The binder covered a helical surface of a putative transposase from Halorhodospira, where methionine, leucine and aromatic side chains lay among charged ones. It was a nanobody, numbered here sequentially rather than by an antibody scheme. All structures and binding effects were model predictions, and none came from experiment.

Target sequence: MTGIVSRSRQEGRQEGRQEGRQEGRLESEAKMLARMLERRFGPVNNQQLERIRSADEQTLWAWSDRVFQADSADEVLDSQS

Starting nanobody: QVQLVETGGGLVQAGGSLRLSCAASGRTFGLFIMAWFRQAPGTEREFVALIFRAGTTKYADSVKGRFVISRDNDKNMAYLQMNSLKSEDTAIYYCGALFLGPRGLEGDASSYSYWGQGTQVTVSS

Computed backbone of the complex, before any changes:
């Protein structure tokens, strides 16, 4: 009983830390994509920021890779994402 | 900002295999293109393989079909599986990270700002 309770509490703690790291990671990735766009194409507008902030992680990775080939921020964030 | 540490090098017989690992610390690993380069004595660093954030890969012709690059963005790891090793694969292997660089130059060592210390791979005949 004690060992089972101890494992369950440890598993809950690990899951909470993993979820917190994923949320922080997503926010960091969105922030860095915005920085990439600003460095390459100039200031990012509010509509672009909103799209970046609402994207999932796989979308952010794909958009970040497109920065290398795109000619504008809108091209990076195009629907082909 | 990013520290890279390579492991997995060593001595192996021709025809054998090795798996190199690159552990990244610091900022979120998923923000970087990851690459492997190698350098034999008296030469410049030679491109081996790279992998984009979303998983697209590129290889040098000399290793294509024998080496496989991969990444685990959750663990902040990049890997190089080296199969069918030859004596000419003997080199120090370096892991590199690229945040943003010139268009089309992802295979150029001068584009990379972050490097590990290198790990020696020696292939005996």
């Amino acid at each position: 009983m004690t060992g089972i309770v101890s494992r369950s509490r440890q598993e809950g703690r690990q899951e909470g830390r993993q979820e917190g790291r994923q949320e922080g990671r997503l926010e960091s990735e969105a922030k860095m994509l915005a920085r990439m766009l600003e460095r390459r194409f100039g200031p990012v507008n509010n509509q672009q920021l909103e799209r970046i902030r609402s994207a999932d992680e796989q979308t952010l990775w794909a958009w970040s890779d497109r920065v290398f080939q795109a000619d504008s921020a809108d091209e990076v964030l195009d629907s082909q994402s | 900002q990013v520290q890279l540490v390579e492991t997995g090098g060593g001595l192996v017989q021709a025809g054998g295999s090795l798996r190199l690992s690159c552990a990244a610390s610091g900022r979120t690993f998923g923000l970087f293109i990851m690459a492997w380069f190698r350098q034999a004595p008296g030469t410049e660093r030679e491109f081996v393989a790279l992998i984009f954030r979303a998983g697209t890969t590129k290889y040098a012709d000399s290793v294509k079909g024998r080496f496989v690059i991969s990444r685990d963005n959750d663990k902040n790891m990049a890997y190089l599986q080296m199969n069918s090793l030859k004596s000419e694969d003997t080199a120090i292997y370096y892991c590199g990270a690229l945040f943003l660089g010139p268009r089309g130059l992802e295979g150029d060592a001068s584009s990379y700002s972050y490097w590990g210390q290198g790990t020696q791979v020696t292939v005996s005949s």

Initially, CDR1 lay against target Glu29 and Met32, CDR2 against Trp61 and Asp65, and CDR3 across a patch including Met36, Arg40 and Phe68. Each mutant carried swaps in the best nanobody so far, the incumbent, which was replaced only when outscored.

Mutant 1 changed Phe99 to Glu and Leu100 to Met. The phenylalanine had touched target Met32 and Met36, and the leucine Met36 and Arg40. Predicted affinity rose, and both swaps were kept. Glu99 retained target Met32, while Met100 met Met36 and Arg39. Flexible side chains may have suited this partly basic patch, but neither swap was isolated.

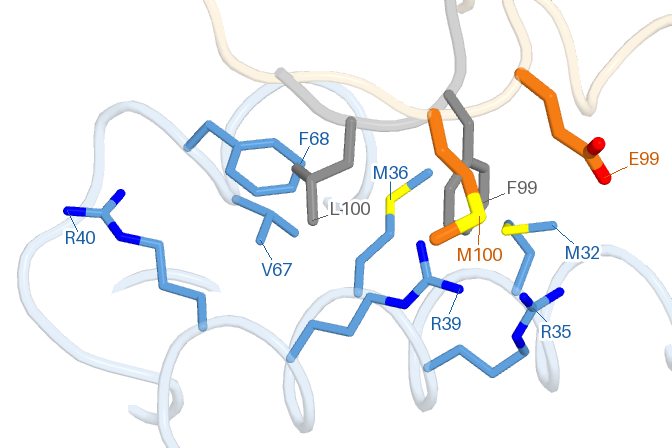
Phe99 to Glu and Leu100 to Met, with old side chains gray, new ones orange, and target residues including Met32, Met36 and Arg39 blue. Throughout, dashed lines are the polar contacts of just the one model drawn; the text counts only contacts that most of the models share.

Mutant 2 combined Phe29 to Asp, at a position without steady target contact, and Glu99 to Phe, beside target Met32. It scored far below the incumbent. No reliable complex emerged; Phe29 may have supported CDR1 from within, a role ill suited to a charge.

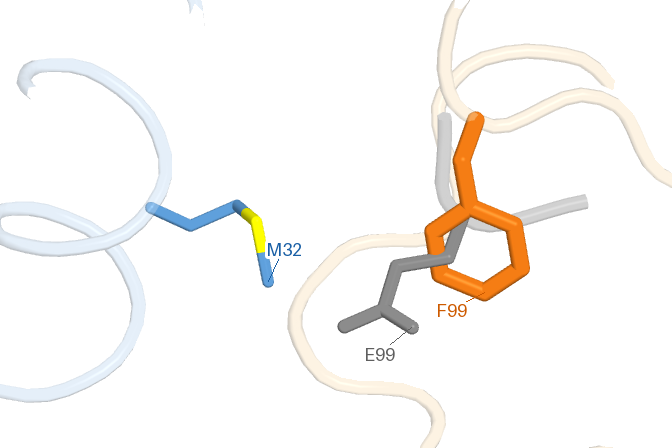
Glu99 to Phe beside target Met32.

Mutant 3 paired Phe29 to Asp with Leu31 to Phe; of the old residues, only the leucine had steadily touched the target, at Glu29 and Met32. Predicted binding was greatly reduced. The binder's placement was again uncertain, casting suspicion on the shared aspartate.

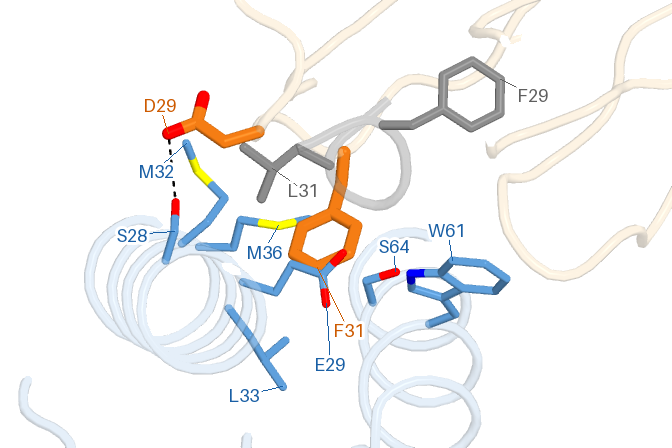
Phe29 to Asp and Leu31 to Phe, with target Glu29, Met32 and Trp61.

Mutant 4 changed only Leu31 to Phe, against target Glu29 and Met32. Predicted affinity was lower. The ring also reached target Leu33, Met36, Leu60 and Ser64, but binder Arg53 traded its salt bridge with target Asp65 for one with Glu29, suggesting that the bulk disturbed CDR2. The larger loss in mutant 3 further implicated binder Asp29.

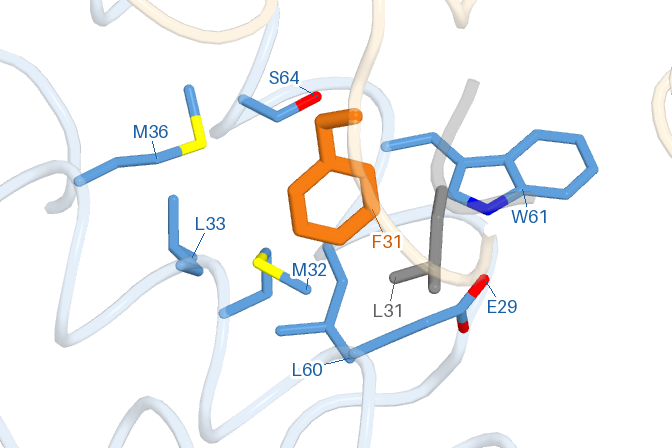
Leu31 to Phe among target Met32, Leu33, Met36 and Leu60.

Mutant 5 changed Arg53 to Ser and Arg103 to Lys. Arg53 had touched target Trp61 and Ser64 and paired with Asp65; Arg103 had contacted Phe68 and Gln69. The predicted effect was positive, making this the incumbent. Ser53 hydrogen-bonded to target Ser64 and Asp65, keeping the backbone bond to the latter, and Lys103 formed a salt bridge with Asp71. Either the compact hydroxyl or the new charge pair could have helped.

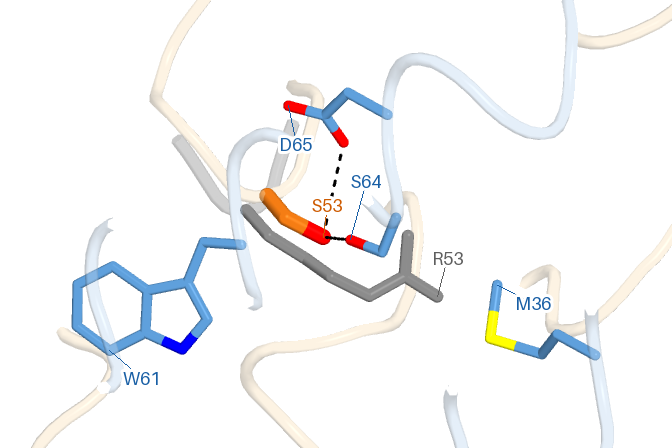
Arg53 to Ser near target Trp61, Ser64 and Asp65.

Mutant 6 carried Leu31 to Phe and Phe52 to Leu. Leu31 by then occupied a pocket of target Glu29, Met32, Leu33, Met36, Leu60, Trp61 and Ser64, while Phe52 rested on Asp65. Predicted affinity fell sharply. Both positions kept their partners, but binder Arg27 left target Gly24, Arg25 and Ser28, perhaps because the ring displaced CDR1.

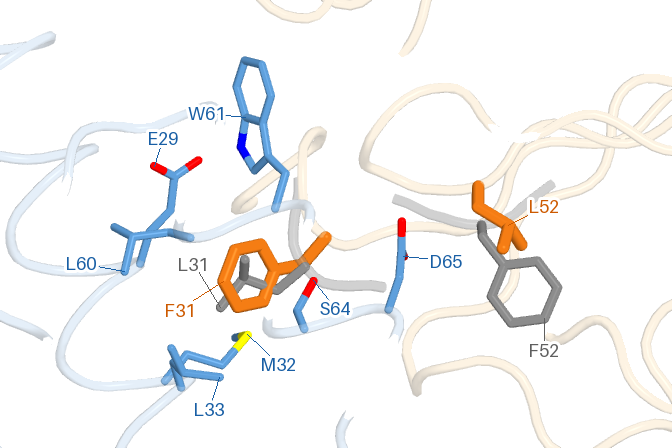
Leu31 to Phe and Phe52 to Leu, with target Met32, Trp61 and Asp65.

In mutant 7, Arg27 to Gly and Leu31 to Gly removed the side chains lying along target Gly24, Arg25 and Ser28 and in the pocket, respectively. The predicted effect was strongly negative. Gly27 held no lasting contact and Gly31 only grazed the target, probably leaving the pocket empty and the loop looser.

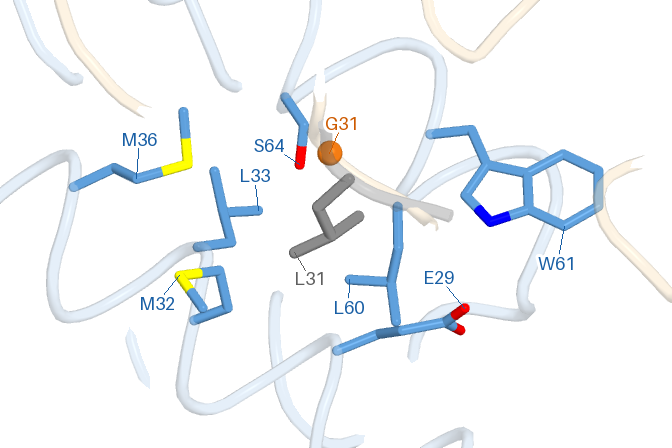
Leu31 to Gly among target Met32, Leu33, Met36 and Leu60.

Mutant 8 changed Gly30 to Tyr, where glycine had brushed target Glu29 and Trp61, and the pocket residue Leu31 to Pro. Predicted affinity was much lower. Tyr30 hydrogen-bonded to the target backbone at Glu29 and Leu60, but Pro31 reached only Met32 and Met36. The new bonds apparently could not offset lost packing or a constrained loop.

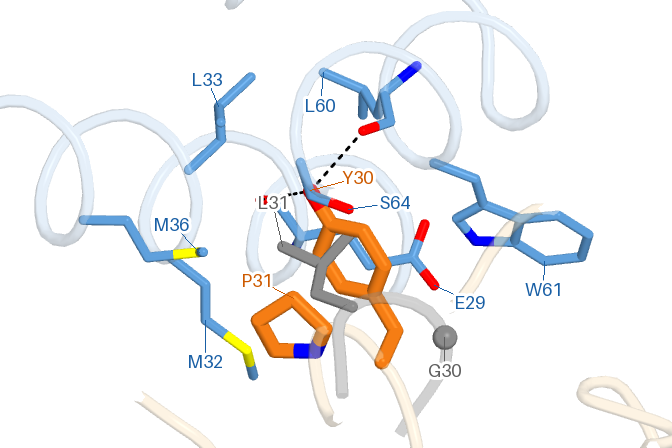
Gly30 to Tyr and Leu31 to Pro, with target Glu29, Met32 and Leu60.

Mutant 9 introduced Ser53 to Arg and Met100 to Val. The serine had bonded to target Ser64 and Asp65, and the methionine had lain against Met36 and Arg40. Predicted binding was much reduced. Arg53 paired with target Glu29 in place of the hydroxyl's bonds, and the shorter Val100 missed Met36; either loss may have mattered.

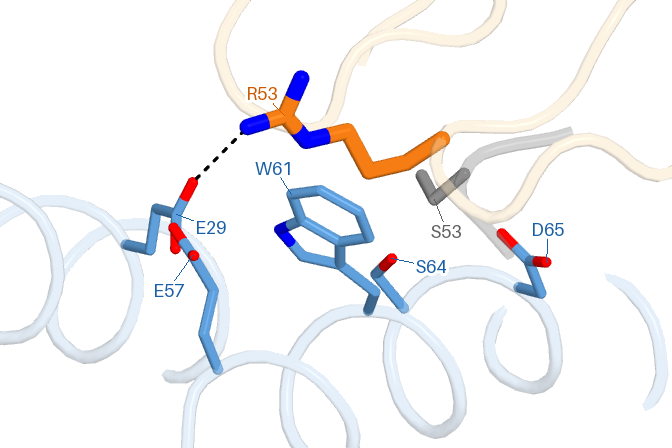
Ser53 to Arg near target Glu29, Ser64 and Asp65.

Mutant 10 combined Leu31 to Phe, in the pocket, with Ser53 to Arg, beside target Trp61, Ser64 and Asp65. It scored far below the incumbent. Phe31 lost target Leu60, and Arg53 again turned to Glu29. Two bulky residues may have crowded the same area.

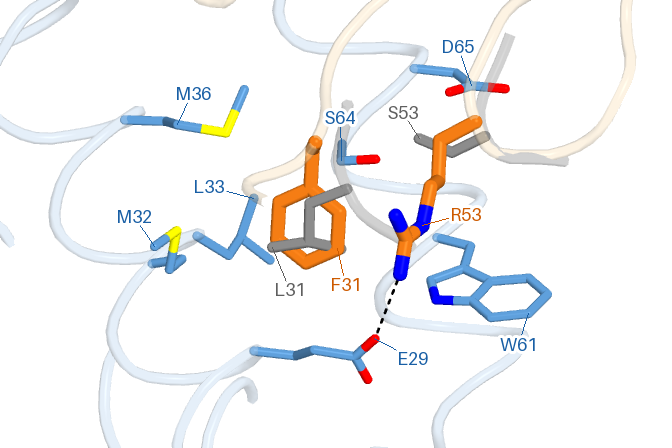
Leu31 to Phe and Ser53 to Arg, with target Glu29, Trp61 and Asp65.

Mutant 11 changed Arg27 to Glu, along target Gly24, Arg25 and Ser28, and Leu31 to Trp, in the pocket. Predicted affinity fell steeply. Without a dependable model of the complex, an oversized tryptophan remained only a plausible explanation.

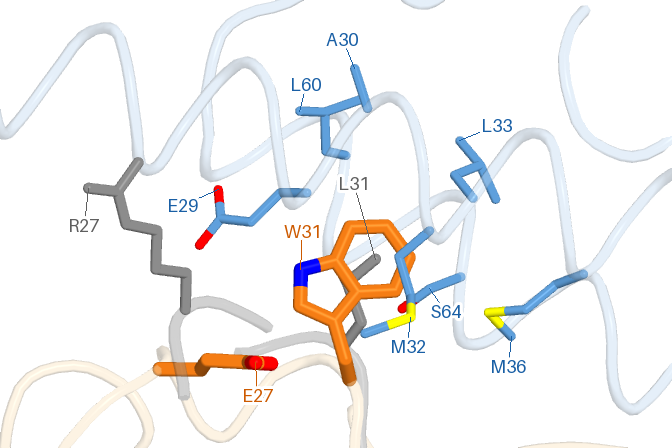
Arg27 to Glu and Leu31 to Trp, with target Glu29, Met32 and Leu33.

Mutant 12 applied Leu31 to Phe alone, this time with Ser53 present and the leucine spanning the pocket. The predicted effect was strongly negative. The ring touched the same residues, but binder Arg27 and Thr28 both lost target Ser28, suggesting that it fitted at its neighbours' expense.

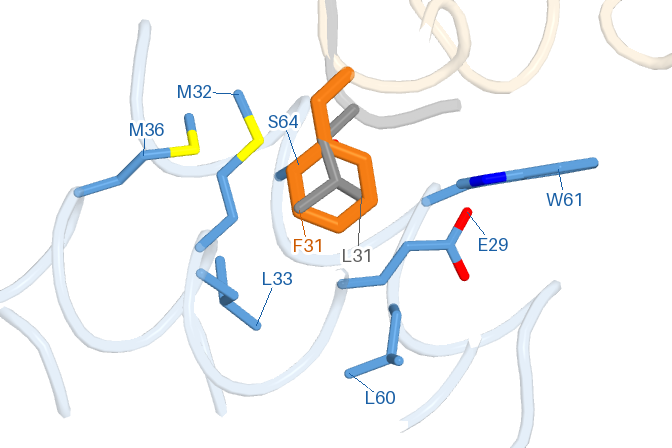
Leu31 to Phe among target Met32, Leu33, Leu60 and Trp61.

Mutant 13 changed Glu99 to Leu; the glutamate had touched target Met32 and formed a salt bridge with Arg39. Predicted binding was improved, and the swap was carried forward. Leu99 lay against both target Met32 and Met36, where nonpolar packing was probably worth more than the charge pair.

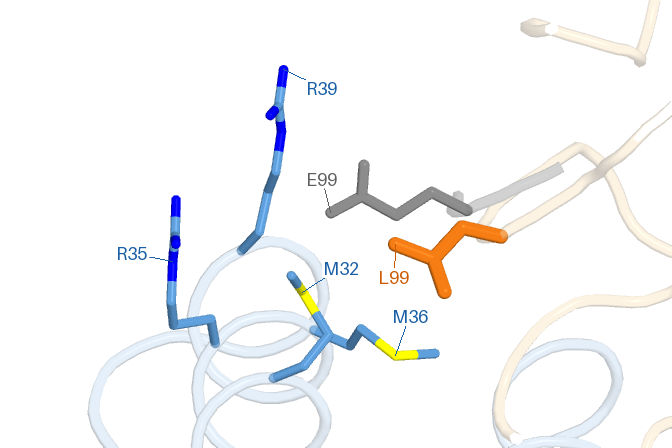
Glu99 to Leu near target Met32, Met36 and Arg39.

Mutant 14 changed Gly30 to Leu, where contact with target Glu29 and Trp61 had been faint. Predicted affinity was far lower. Leu30 engaged both, plus target Arg25, but binder Leu31 lost Leu60 and Ser53 lost a hydrogen bond to Asp65. The added side chain may have acted as a wedge.

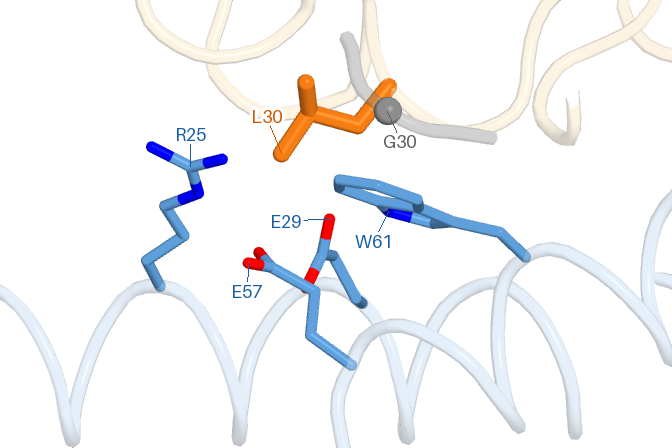
Gly30 to Leu near target Arg25, Glu29 and Trp61.

Mutant 15 carried Leu31 to Ser and Met100 to Val, altering the pocket residue and a contact with target Met36 and Arg40. Predicted affinity fell substantially. Ser31 touched only target Met32, and Val100 only Arg39, consistent with too little hydrophobic reach at both sites.

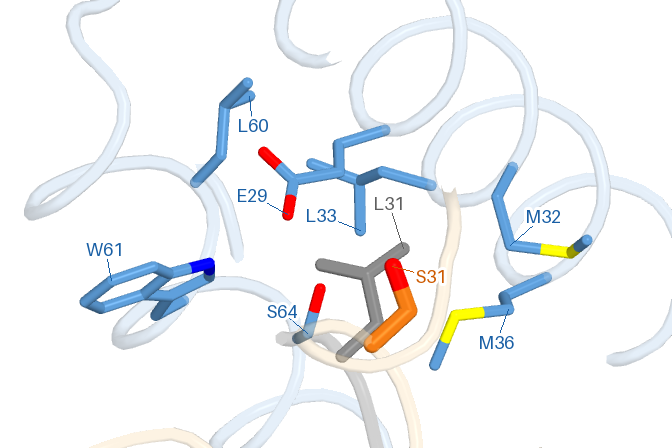
Leu31 to Ser among target Met32, Leu33 and Leu60.

Mutant 16 changed Leu31 to Asn, in the pocket, and Leu98 to Phe, against target Phe68. Predicted binding was greatly reduced. Neither new residue stayed in contact with the target, so the loss of two nonpolar footholds was the likely cause.

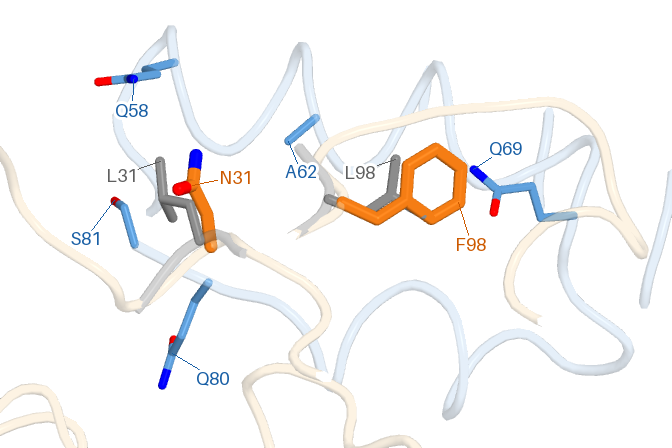
Leu31 to Asn and Leu98 to Phe, with the old binder overlaid on the new pose and target Gln58, Ala62 and Gln69 drawn.

Mutant 17 combined Thr28 to Asp and Leu99 to Trp. The threonine had touched target Ser28 and Met32, and the leucine Met32 and Met36. This pair scored far below the incumbent. The binder could not be placed reliably, so contacts offered no explanation.

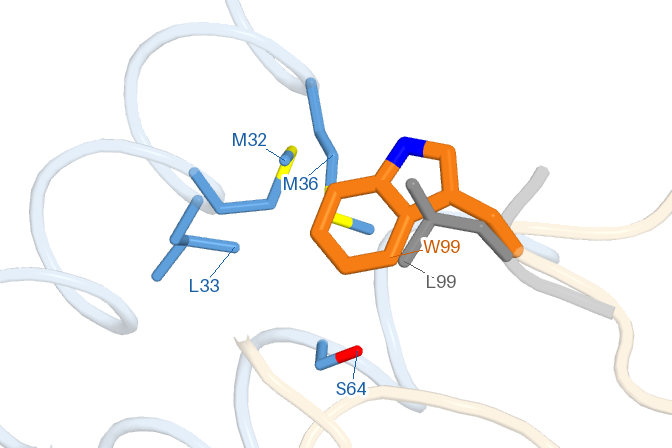
Leu99 to Trp, overlaid on the earlier design's pose near target Met32 and Met36.

Mutant 18 changed Phe52 to Leu and Leu98 to Arg, which had rested on target Asp65 and Phe68, respectively. Predicted affinity fell. Leu52 kept its partner, but Arg98 found none and binder Ile33 also lost target Phe68. A charge probably suited that aromatic surface poorly, though the swaps were not separated.

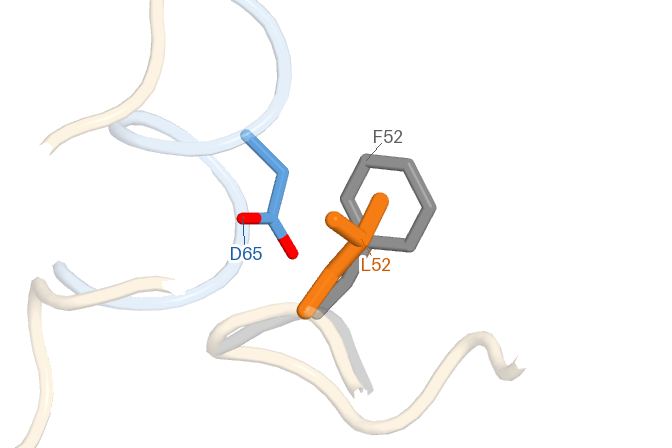
Phe52 to Leu beside target Asp65.

The best design overall was mutant 13, with predicted affinity far higher than at the start and a confidently modelled interface. Its net swaps were Arg53 to Ser, Phe99 to Leu, Leu100 to Met and Arg103 to Lys.

Final nanobody: QVQLVETGGGLVQAGGSLRLSCAASGRTFGLFIMAWFRQAPGTEREFVALIFSAGTTKYADSVKGRFVISRDNDKNMAYLQMNSLKSEDTAIYYCGALLMGPKGLEGDASSYSYWGQGTQVTVSS

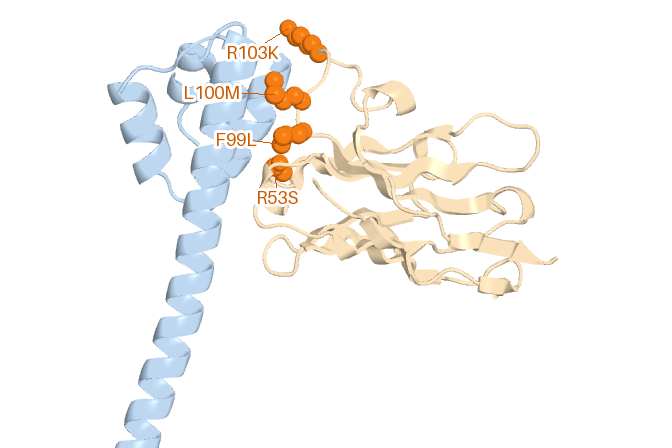
The final complex, with the target pale blue, the binder pale orange and side chains differing from the start as orange spheres.

The predictions favored medium-sized aliphatic side chains on this target's nonpolar surface: binder Leu31 between target Met32, Leu33 and Leu60, Leu99 and Met100 over target Met36, and Ile33 and Leu98 against target Phe68. Only leucine in place of glutamate at 99 was isolated as a gain. At the polar edge, they favored binder Ser53, bonded to target Asp65, jointly with Lys103 near target Gln69. They disfavored bulk at binder Gly30 and phenylalanine at 31, even when contacts multiplied. Combined swaps also argued against small or polar residues, proline or tryptophan at 31, aspartate at 29, arginine at 53 or 98, and valine at 100.